The target was a bacterial protein containing a putative MazG NTP pyrophosphohydrolase catalytic core domain.

Target sequence: MFSTNVYLAQSLIINSRKYLRNLRKGQDMKPCNEVISETISLAETMLLLSDKGDSLREDDGCGILYGVLRDSAYKIKKMAEAERQNHMKRDEWK

Starting binder sequence: SERARQVRILERLIREVRELIREFEAAGRRLAAHGPGASARVRRQTATSRRFLRANQAMLRVLRRGAQ

Co-folded model of the target and the binder:
């Protein structure tokens, strides 16, 4: 119990500091670039969720739902990454 | 001696989690200026950190009583 608690607390601290470092980089970034970054992260979460849903589903109707989720996430991610690249070319990713 | 070591470990973890909560709260205030949904993930992280803080404080109290 003590050792498990220490491991979980240490993991929380490490992951939280990593998240805060990335968030501070976003705070120094232009608001529009911040939202592009957040959109990419959201799409990645959507992909993970679609994979989880496919692995746990018990019917074919949910397969269509998760297929649409995956397709939408992929399209959103590609568009957001393209916008990030365009901003980098213009030296506006700051 | 082992229990004293465990107490020192918990005291350090509590200090670090409190610092994290302060940082999350500051980030939440800054993100709230960008719209009502902008701080939602930070608020969830803050709530999680507060739960860990309470659990570690409770464990510390138990360890201190057992060291009497």
């Amino acid at each position: 119990m003590f050792s498990t608690n220490v491991y979980l607390a240490q993991s929380l601290i490490i992951n939280s500091r990593k998240y805060l470092r990335n968030l501070r980089k976003g705070q120094d970034m232009k608001p529009c670039n911040e939202v592009i970054s957040e959109t990419i992260s959201l799409a990645e979460t959507m992909l993970l969720l679609s994979d989880k849903g496919d692995s746990l589903r018990e019917d074919d109707g949910c397969g269509i739902l998760y297929g649409v989720l995956r397709d939408s996430a992929y399209k959103i991610k590609k568009m957001a990454e393209a916008e990030r690249q365009n901003h980098m070319k213009r030296d506006e990713w700051k | 001696s082992e229990r004293a070591r465990q107490v020192r470990i918990l005291e350090r973890l509590i200090r670090e989690v409190r610092e994290l909560i302060r940082e999350f709260e500051a980030a939440g205030r800054r993100l709230a200026a960008h719209g009502p949904g902008a701080s939602a993930r930070v608020r969830r992280q803050t709530a999680t950190s507060r739960r860990f803080l309470r659990a570690n404080q409770a464990m510390l109290r138990v360890l201190r009583r057992g060291a009497q």

All structures and binding outcomes described here were predicted from models of the complex, not measured.

The first candidate, E16L+F52L+N56S, ranked about level with the starting design. Binder Leu16 still touched target Ile13, Leu52 covered target Leu8, Ala9 and Leu12 as the phenylalanine had, and Ser56 kept the hydrogen bond to target Asn5. The new side chains apparently did much the same work as the old, and were not retained.

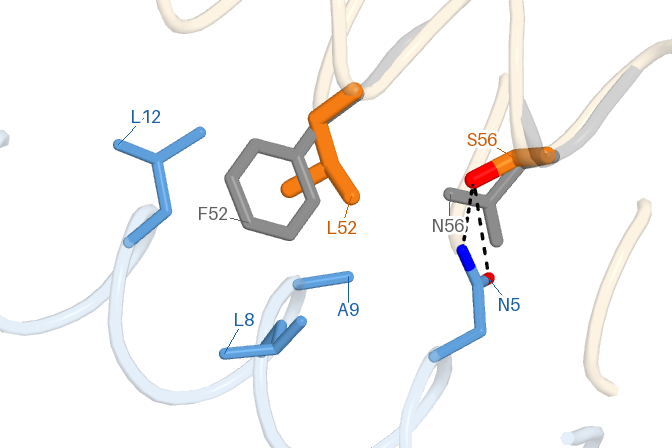
F52L and N56S near target Asn5, Leu8, Ala9 and Leu12, with old side chains gray, new ones orange and target residues blue. Throughout, dashed lines are the polar contacts of just the one model drawn; the text goes by what most predictions agree on, which may be fewer bonds.

L10W+L13T+V17S+R41Q ranked lower and yielded no reliable binding geometry. In the starting design, binder Leu10, Leu13 and Val17 formed a nonpolar strip on helix 1 against target Phe2, Val6, Ala9 and Ile13, while Arg41 lay against target Tyr19. Small polar side chains probably suited that strip poorly, although no swap was tested separately.

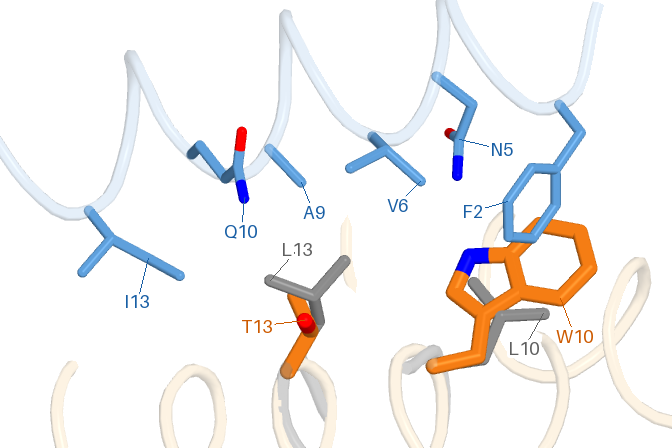
L13T and L10W, laid onto the earlier pose, with target Phe2, Val6, Ala9 and Ile13.

With L20F, predicted binding was far weaker. Binder Leu20 had nestled among target Ile13, Ser16 and Arg17, and the variant could not be placed with confidence. A rigid aromatic ring was probably too bulky for this spot.

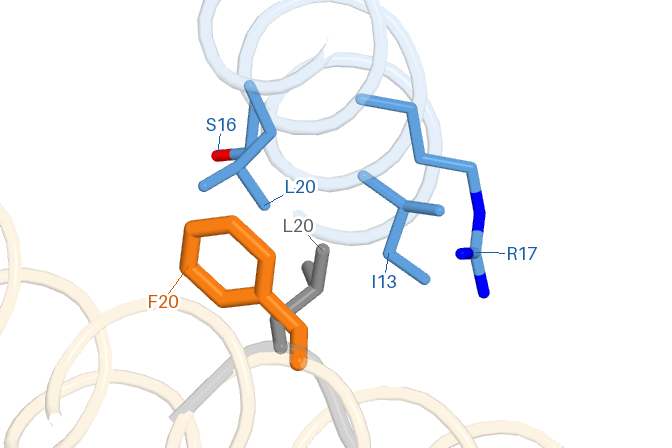
L20F, laid onto the earlier pose, with target Ile13, Ser16, Arg17 and Leu20.

Q45R ranked higher and became the best design so far. Like the glutamine, Arg45 on binder helix 2 lay against target Tyr19, but it also hydrogen-bonded to target Ser37. Binder Arg41 traded Tyr19 for target Glu34, and binder Arg44 formed a salt bridge with target Glu38. Arginine's reach and polar tip may have helped draw the helix toward this acidic patch.

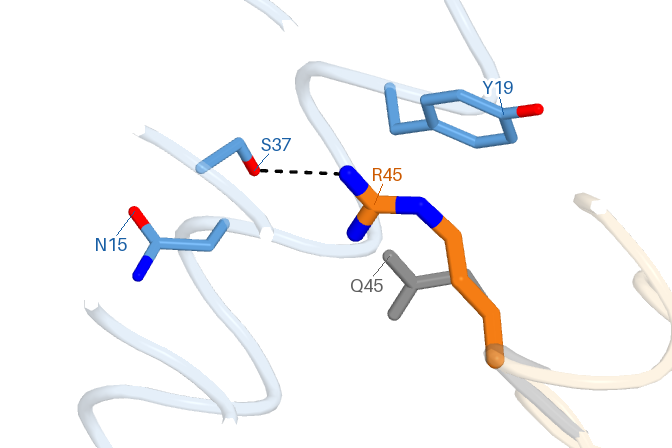
Q45R with target Asn15, Tyr19 and Ser37.

R18E+G28L+F52Y ranked far below the best design so far, with no dependable pose. Binder Arg18 and Gly28 had made no lasting contact with the target, whereas Phe52 had touched target Leu8, Leu12, Glu44 and Leu48. These contacts did not reveal which swap mattered.

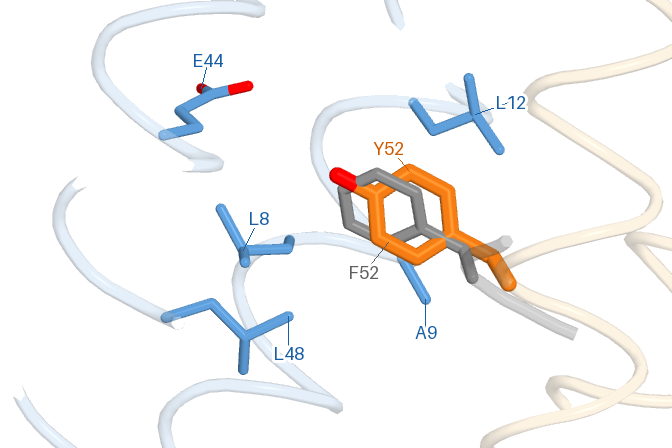
F52Y with target Leu8, Ala9, Leu12, Glu44 and Leu48.

The modelled interaction got weaker with R45L. Leucine kept the contact with target Tyr19 but could not hydrogen-bond to target Ser37, and binder Arg41 and Arg44 lost target Glu34 and Glu38. Nonpolar contact alone thus seemed insufficient at position 45.

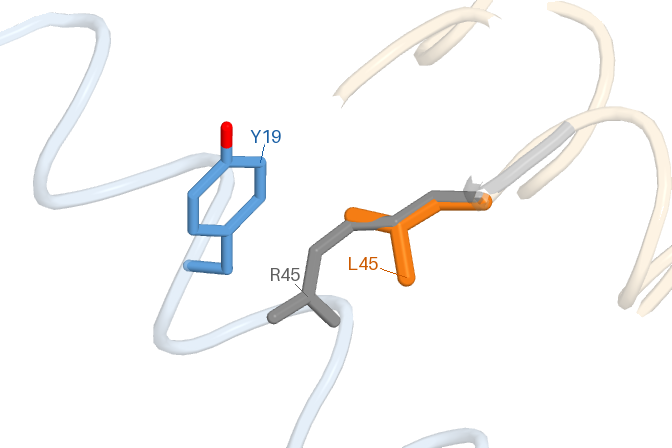
R45L beside target Tyr19.

Q6Y+R45F+T48Y+S49V ranked far worse and left the binder's placement uncertain. Binder Gln6 had touched target Phe2, while Thr48 and Ser49 had only grazed the surface around target Leu12. Losing Arg45 and its bond to target Ser37 probably contributed, and the larger side chains on helix 2 may have added crowding.

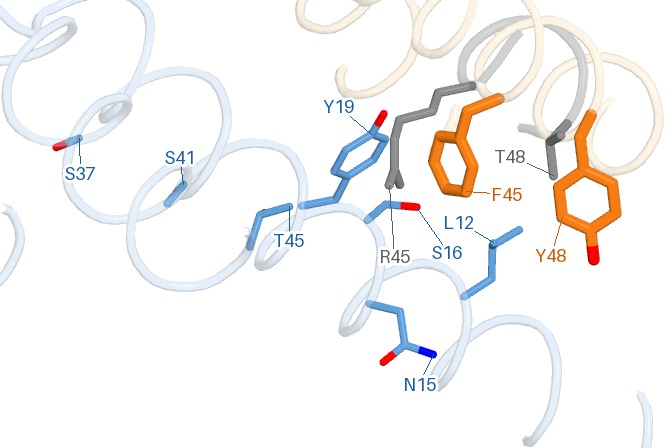
R45F and T48Y with target Leu12, Ser16, Tyr19, Ser37 and Ser41.

For Q6Y+E16D+F52Y, predicted binding was weaker. Binder Tyr6 stayed against target Phe2, and Tyr52 against target Leu8 and Leu12. Whereas binder Glu16 had paired with target Arg17, Asp16 paired with target Lys77 and sat close to the acidic target residues Glu44 and Glu81. Charge repulsion may have been a cost, along with the loss of the binder's contacts with target Glu34 and Glu38.

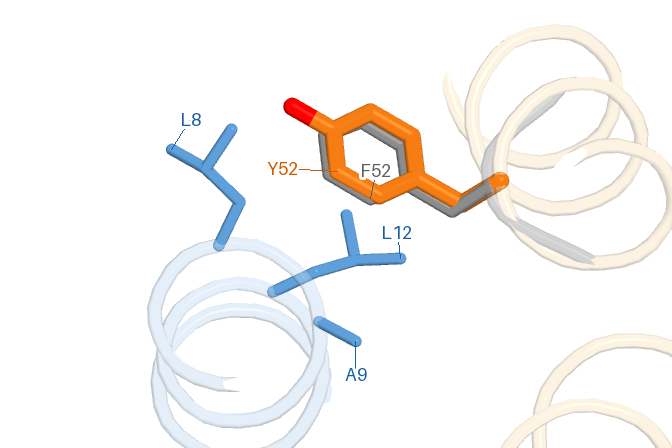
F52Y with target Leu8, Ala9 and Leu12.

E23D left the ranking essentially unchanged. The shorter acid on binder helix 1 still touched target Leu20 and added a salt bridge with target Arg24. Exposed ion pairs often contribute little because water competes for them, which may be why the swap offered no advantage.

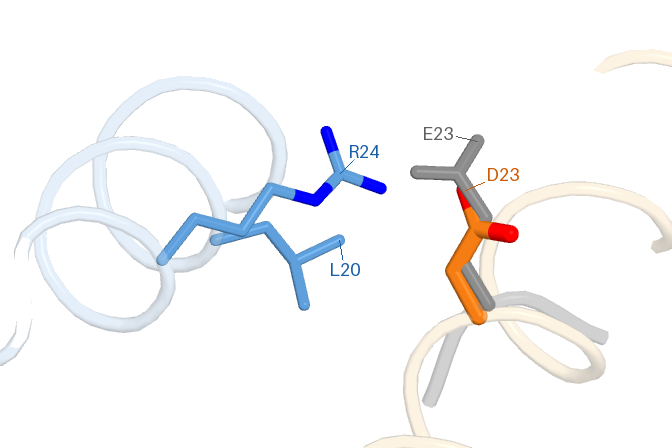
E23D with target Leu20 and Arg24.

I9M+R41D+N56L+M59S also ranked about the same. Binder Met9 kept target Val6 but lost Phe2, and Leu56 settled against target Ala9. Binder Asp41 replaced a salt bridge to target Glu34 with a hydrogen bond to Tyr19, while Ser59 gave up target Met1 and Phe2 for a hydrogen bond to Asn5. The links to target Ser37 and Glu38 also disappeared, so gains and losses may have cancelled.

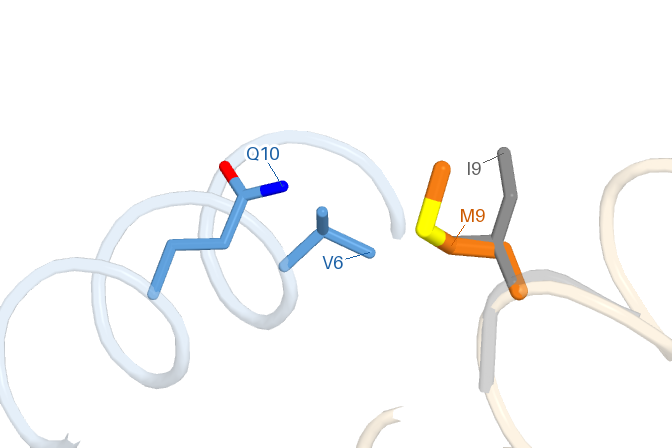
I9M with target Val6 and Gln10.

F52Y on its own made no appreciable difference to predicted binding. The binder's tyrosine covered target Leu8, Leu12 and Leu48 much as phenylalanine had, without the Glu44 contact. Its hydroxyl seemed tolerated but of little use in this pose.

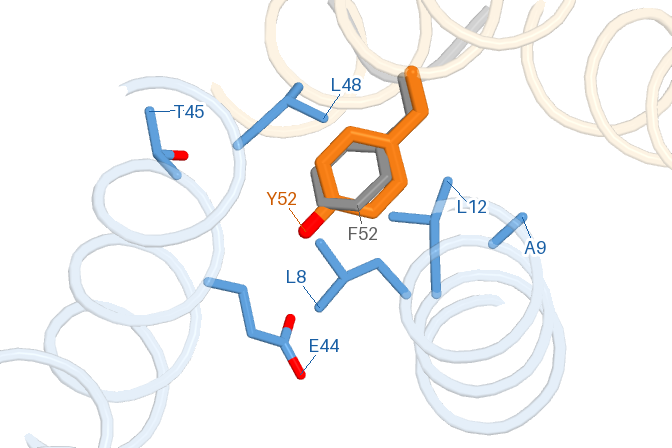
F52Y with target Leu8, Leu12, Glu44 and Leu48.

I9T ranked neither better nor worse. Threonine, branched like isoleucine, maintained the contacts with target Phe2 and Val6, suggesting that binder position 9 did not need a large hydrophobic group.

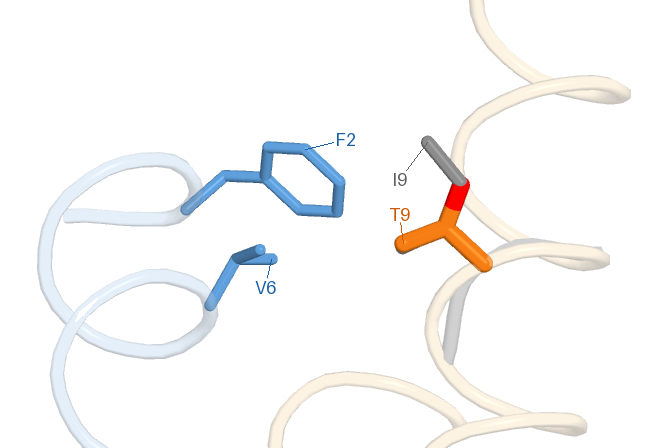
I9T with target Phe2 and Val6.

The ranking held roughly steady with L20N+R50E+F52Y. The binder adopted a different pose, in which Tyr52 lay against target Asn15, Ser16 and Tyr19. Binder Asn20 lost the leucine's contacts with target Ile13 and Ser16 and only brushed target Leu20 and Leu23, while position 50 stayed clear of the target. The new seat for the ring may have offset the lost packing.

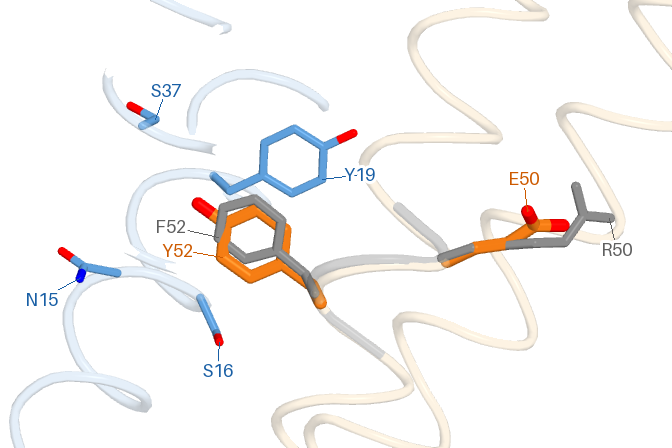
F52Y and R50E with target Asn15, Ser16, Tyr19 and Ser37.

V17K+F24W+L31Q made the modelled interaction far weaker, and no trustworthy pose emerged. All of these swaps altered nonpolar contacts on helix 1: binder Val17 with target Ile13, Phe24 with target Ser16, Tyr19 and Leu20, and Leu31 with target Leu23. Added charge, bulk or polarity could each have been responsible.

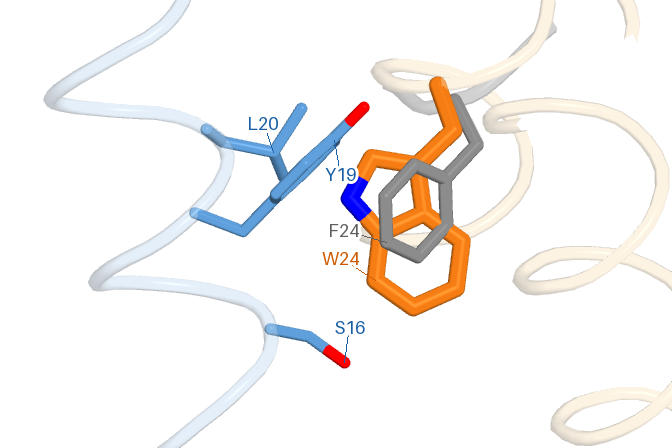
F24W, laid onto the earlier pose, with target Ser16, Tyr19 and Leu20.

E16Y+V17S+F52Y+A55P ranked on a par with the best design so far. Binder Tyr16 left target Ile13 and Arg17 for Glu44 and Leu48, Ser17 only skimmed Ile13, Tyr52 kept target Leu8 and Leu12, and Pro55 lost the alanine's contact with Leu48. New contacts from the start of helix 1 to target Leu47, Asp51 and Asp54 may have balanced the loss of those to Glu34, Ser37 and Glu38.

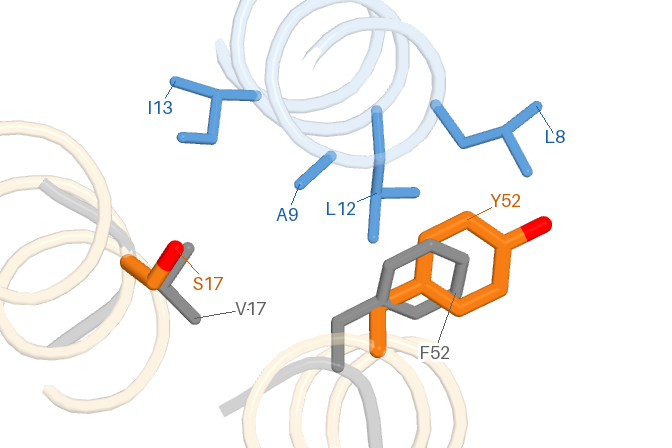
F52Y and V17S with target Leu8, Ala9, Leu12 and Ile13.

A40P+F52Y+Q57R ranked far higher and was carried forward. The pose shifted, placing binder Tyr52 among target Leu12, Asn15, Ser16, Tyr19 and Ser41, a partly polar site plausibly suited to a hydroxyl-bearing ring. Binder Arg41 reached target Asp28, and Arg45 engaged target Leu23, Glu34 and the backbone of Gln27. Positions 40 and 57 had no sustained target contact before or after. Since F52Y alone had been neutral, the gain could not be credited to it, and the other swaps may have acted indirectly on helix 2.

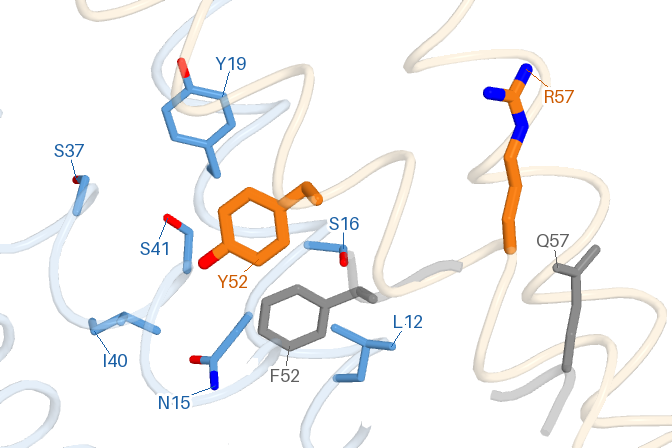
F52Y and Q57R with target Leu12, Asn15, Ser16, Tyr19 and Ser41.

Predicted binding was far weaker after Q6H+R45N+Y52W+A55V. Binder His6 still met target Phe2, but helix 2 lost much of its hold as the pose moved. The short Asn45 merely grazed target Tyr19, Trp52 touched only target Ala9, and Val55 lost the alanine's contact with target Leu12. Less reach at 45 and more bulk at 52 and 55 were plausible causes.

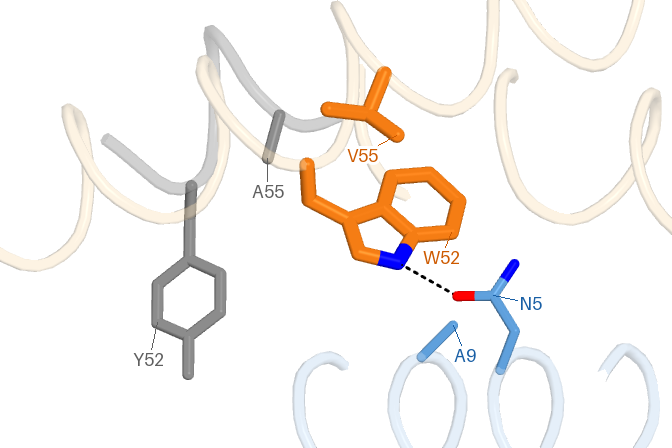
Y52W and A55V with target Asn5 and Ala9.

I9T+E16Q+L20N+G28L ranked better and became the best design so far. Binder Thr9 kept target Phe2, and Gln16 lay against target Ile13 and Arg17 without the former salt bridge. Asn20 sat more loosely than leucine near target Ile13 and Ser16, and position 28 remained off the interface. The binder also lost some contacts with target Tyr19, so the contacts did not explain the gain.

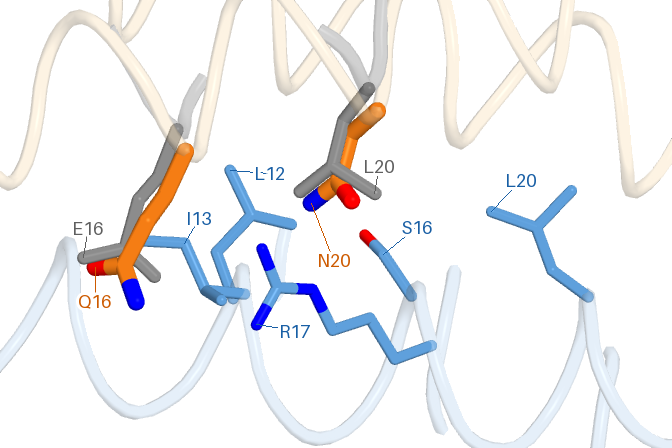
L20N and E16Q with target Leu12, Ile13, Ser16, Arg17 and Leu20.

This candidate, carrying I9T+E16Q+L20N+G28L+A40P+Q45R+F52Y+Q57R, was the best overall. It ranked far above the starting design and had a confidently modelled interface.

Final binder sequence: SERARQVRTLERLIRQVRENIREFEAALRRLAAHGPGASPRVRRRTATSRRYLRANRAMLRVLRRGAQ

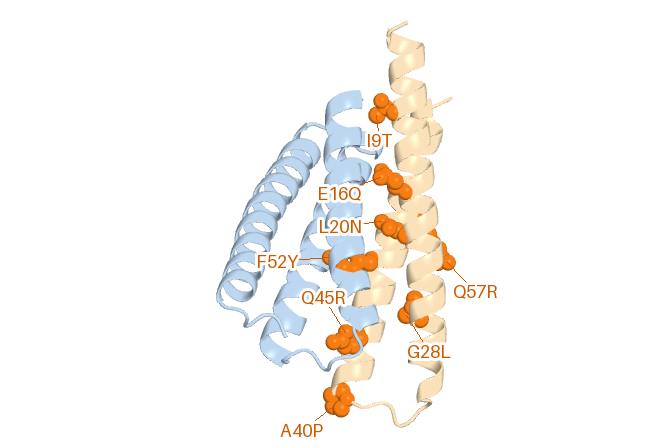
The final complex, with the target pale blue, the binder pale orange and side chains that differ from the start as orange spheres.

Taken together, the predictions favored a binder that covered the target's nonpolar face with both helices and met its charged edge with arginines. On helix 1, binder Leu10, Leu13, Val17 and Phe24 covered target Phe2, Val6, Ile13 and Leu20, while Glu19 and Glu23 paired with target Arg17 and Arg24. Position 9 accepted threonine, and position 20 accepted leucine or, alongside other swaps, asparagine. On helix 2, arginine at 45 was the best-supported single choice and ended up paired with target Glu34, with Arg41 and Arg44 reaching target Asp28 and Glu38. Tyr52 occupied the site between target Leu12 and Tyr19, though it helped at most in combination, and binder Ala55 and Met59 added nonpolar cover over Leu12. The predictions argued against phenylalanine at 20 and against short or nonpolar side chains at 45. More tentatively, because the evidence came from combined swaps, they disfavored tryptophan at 10, 24 or 52 and making several of helix 1's nonpolar contacts polar at once.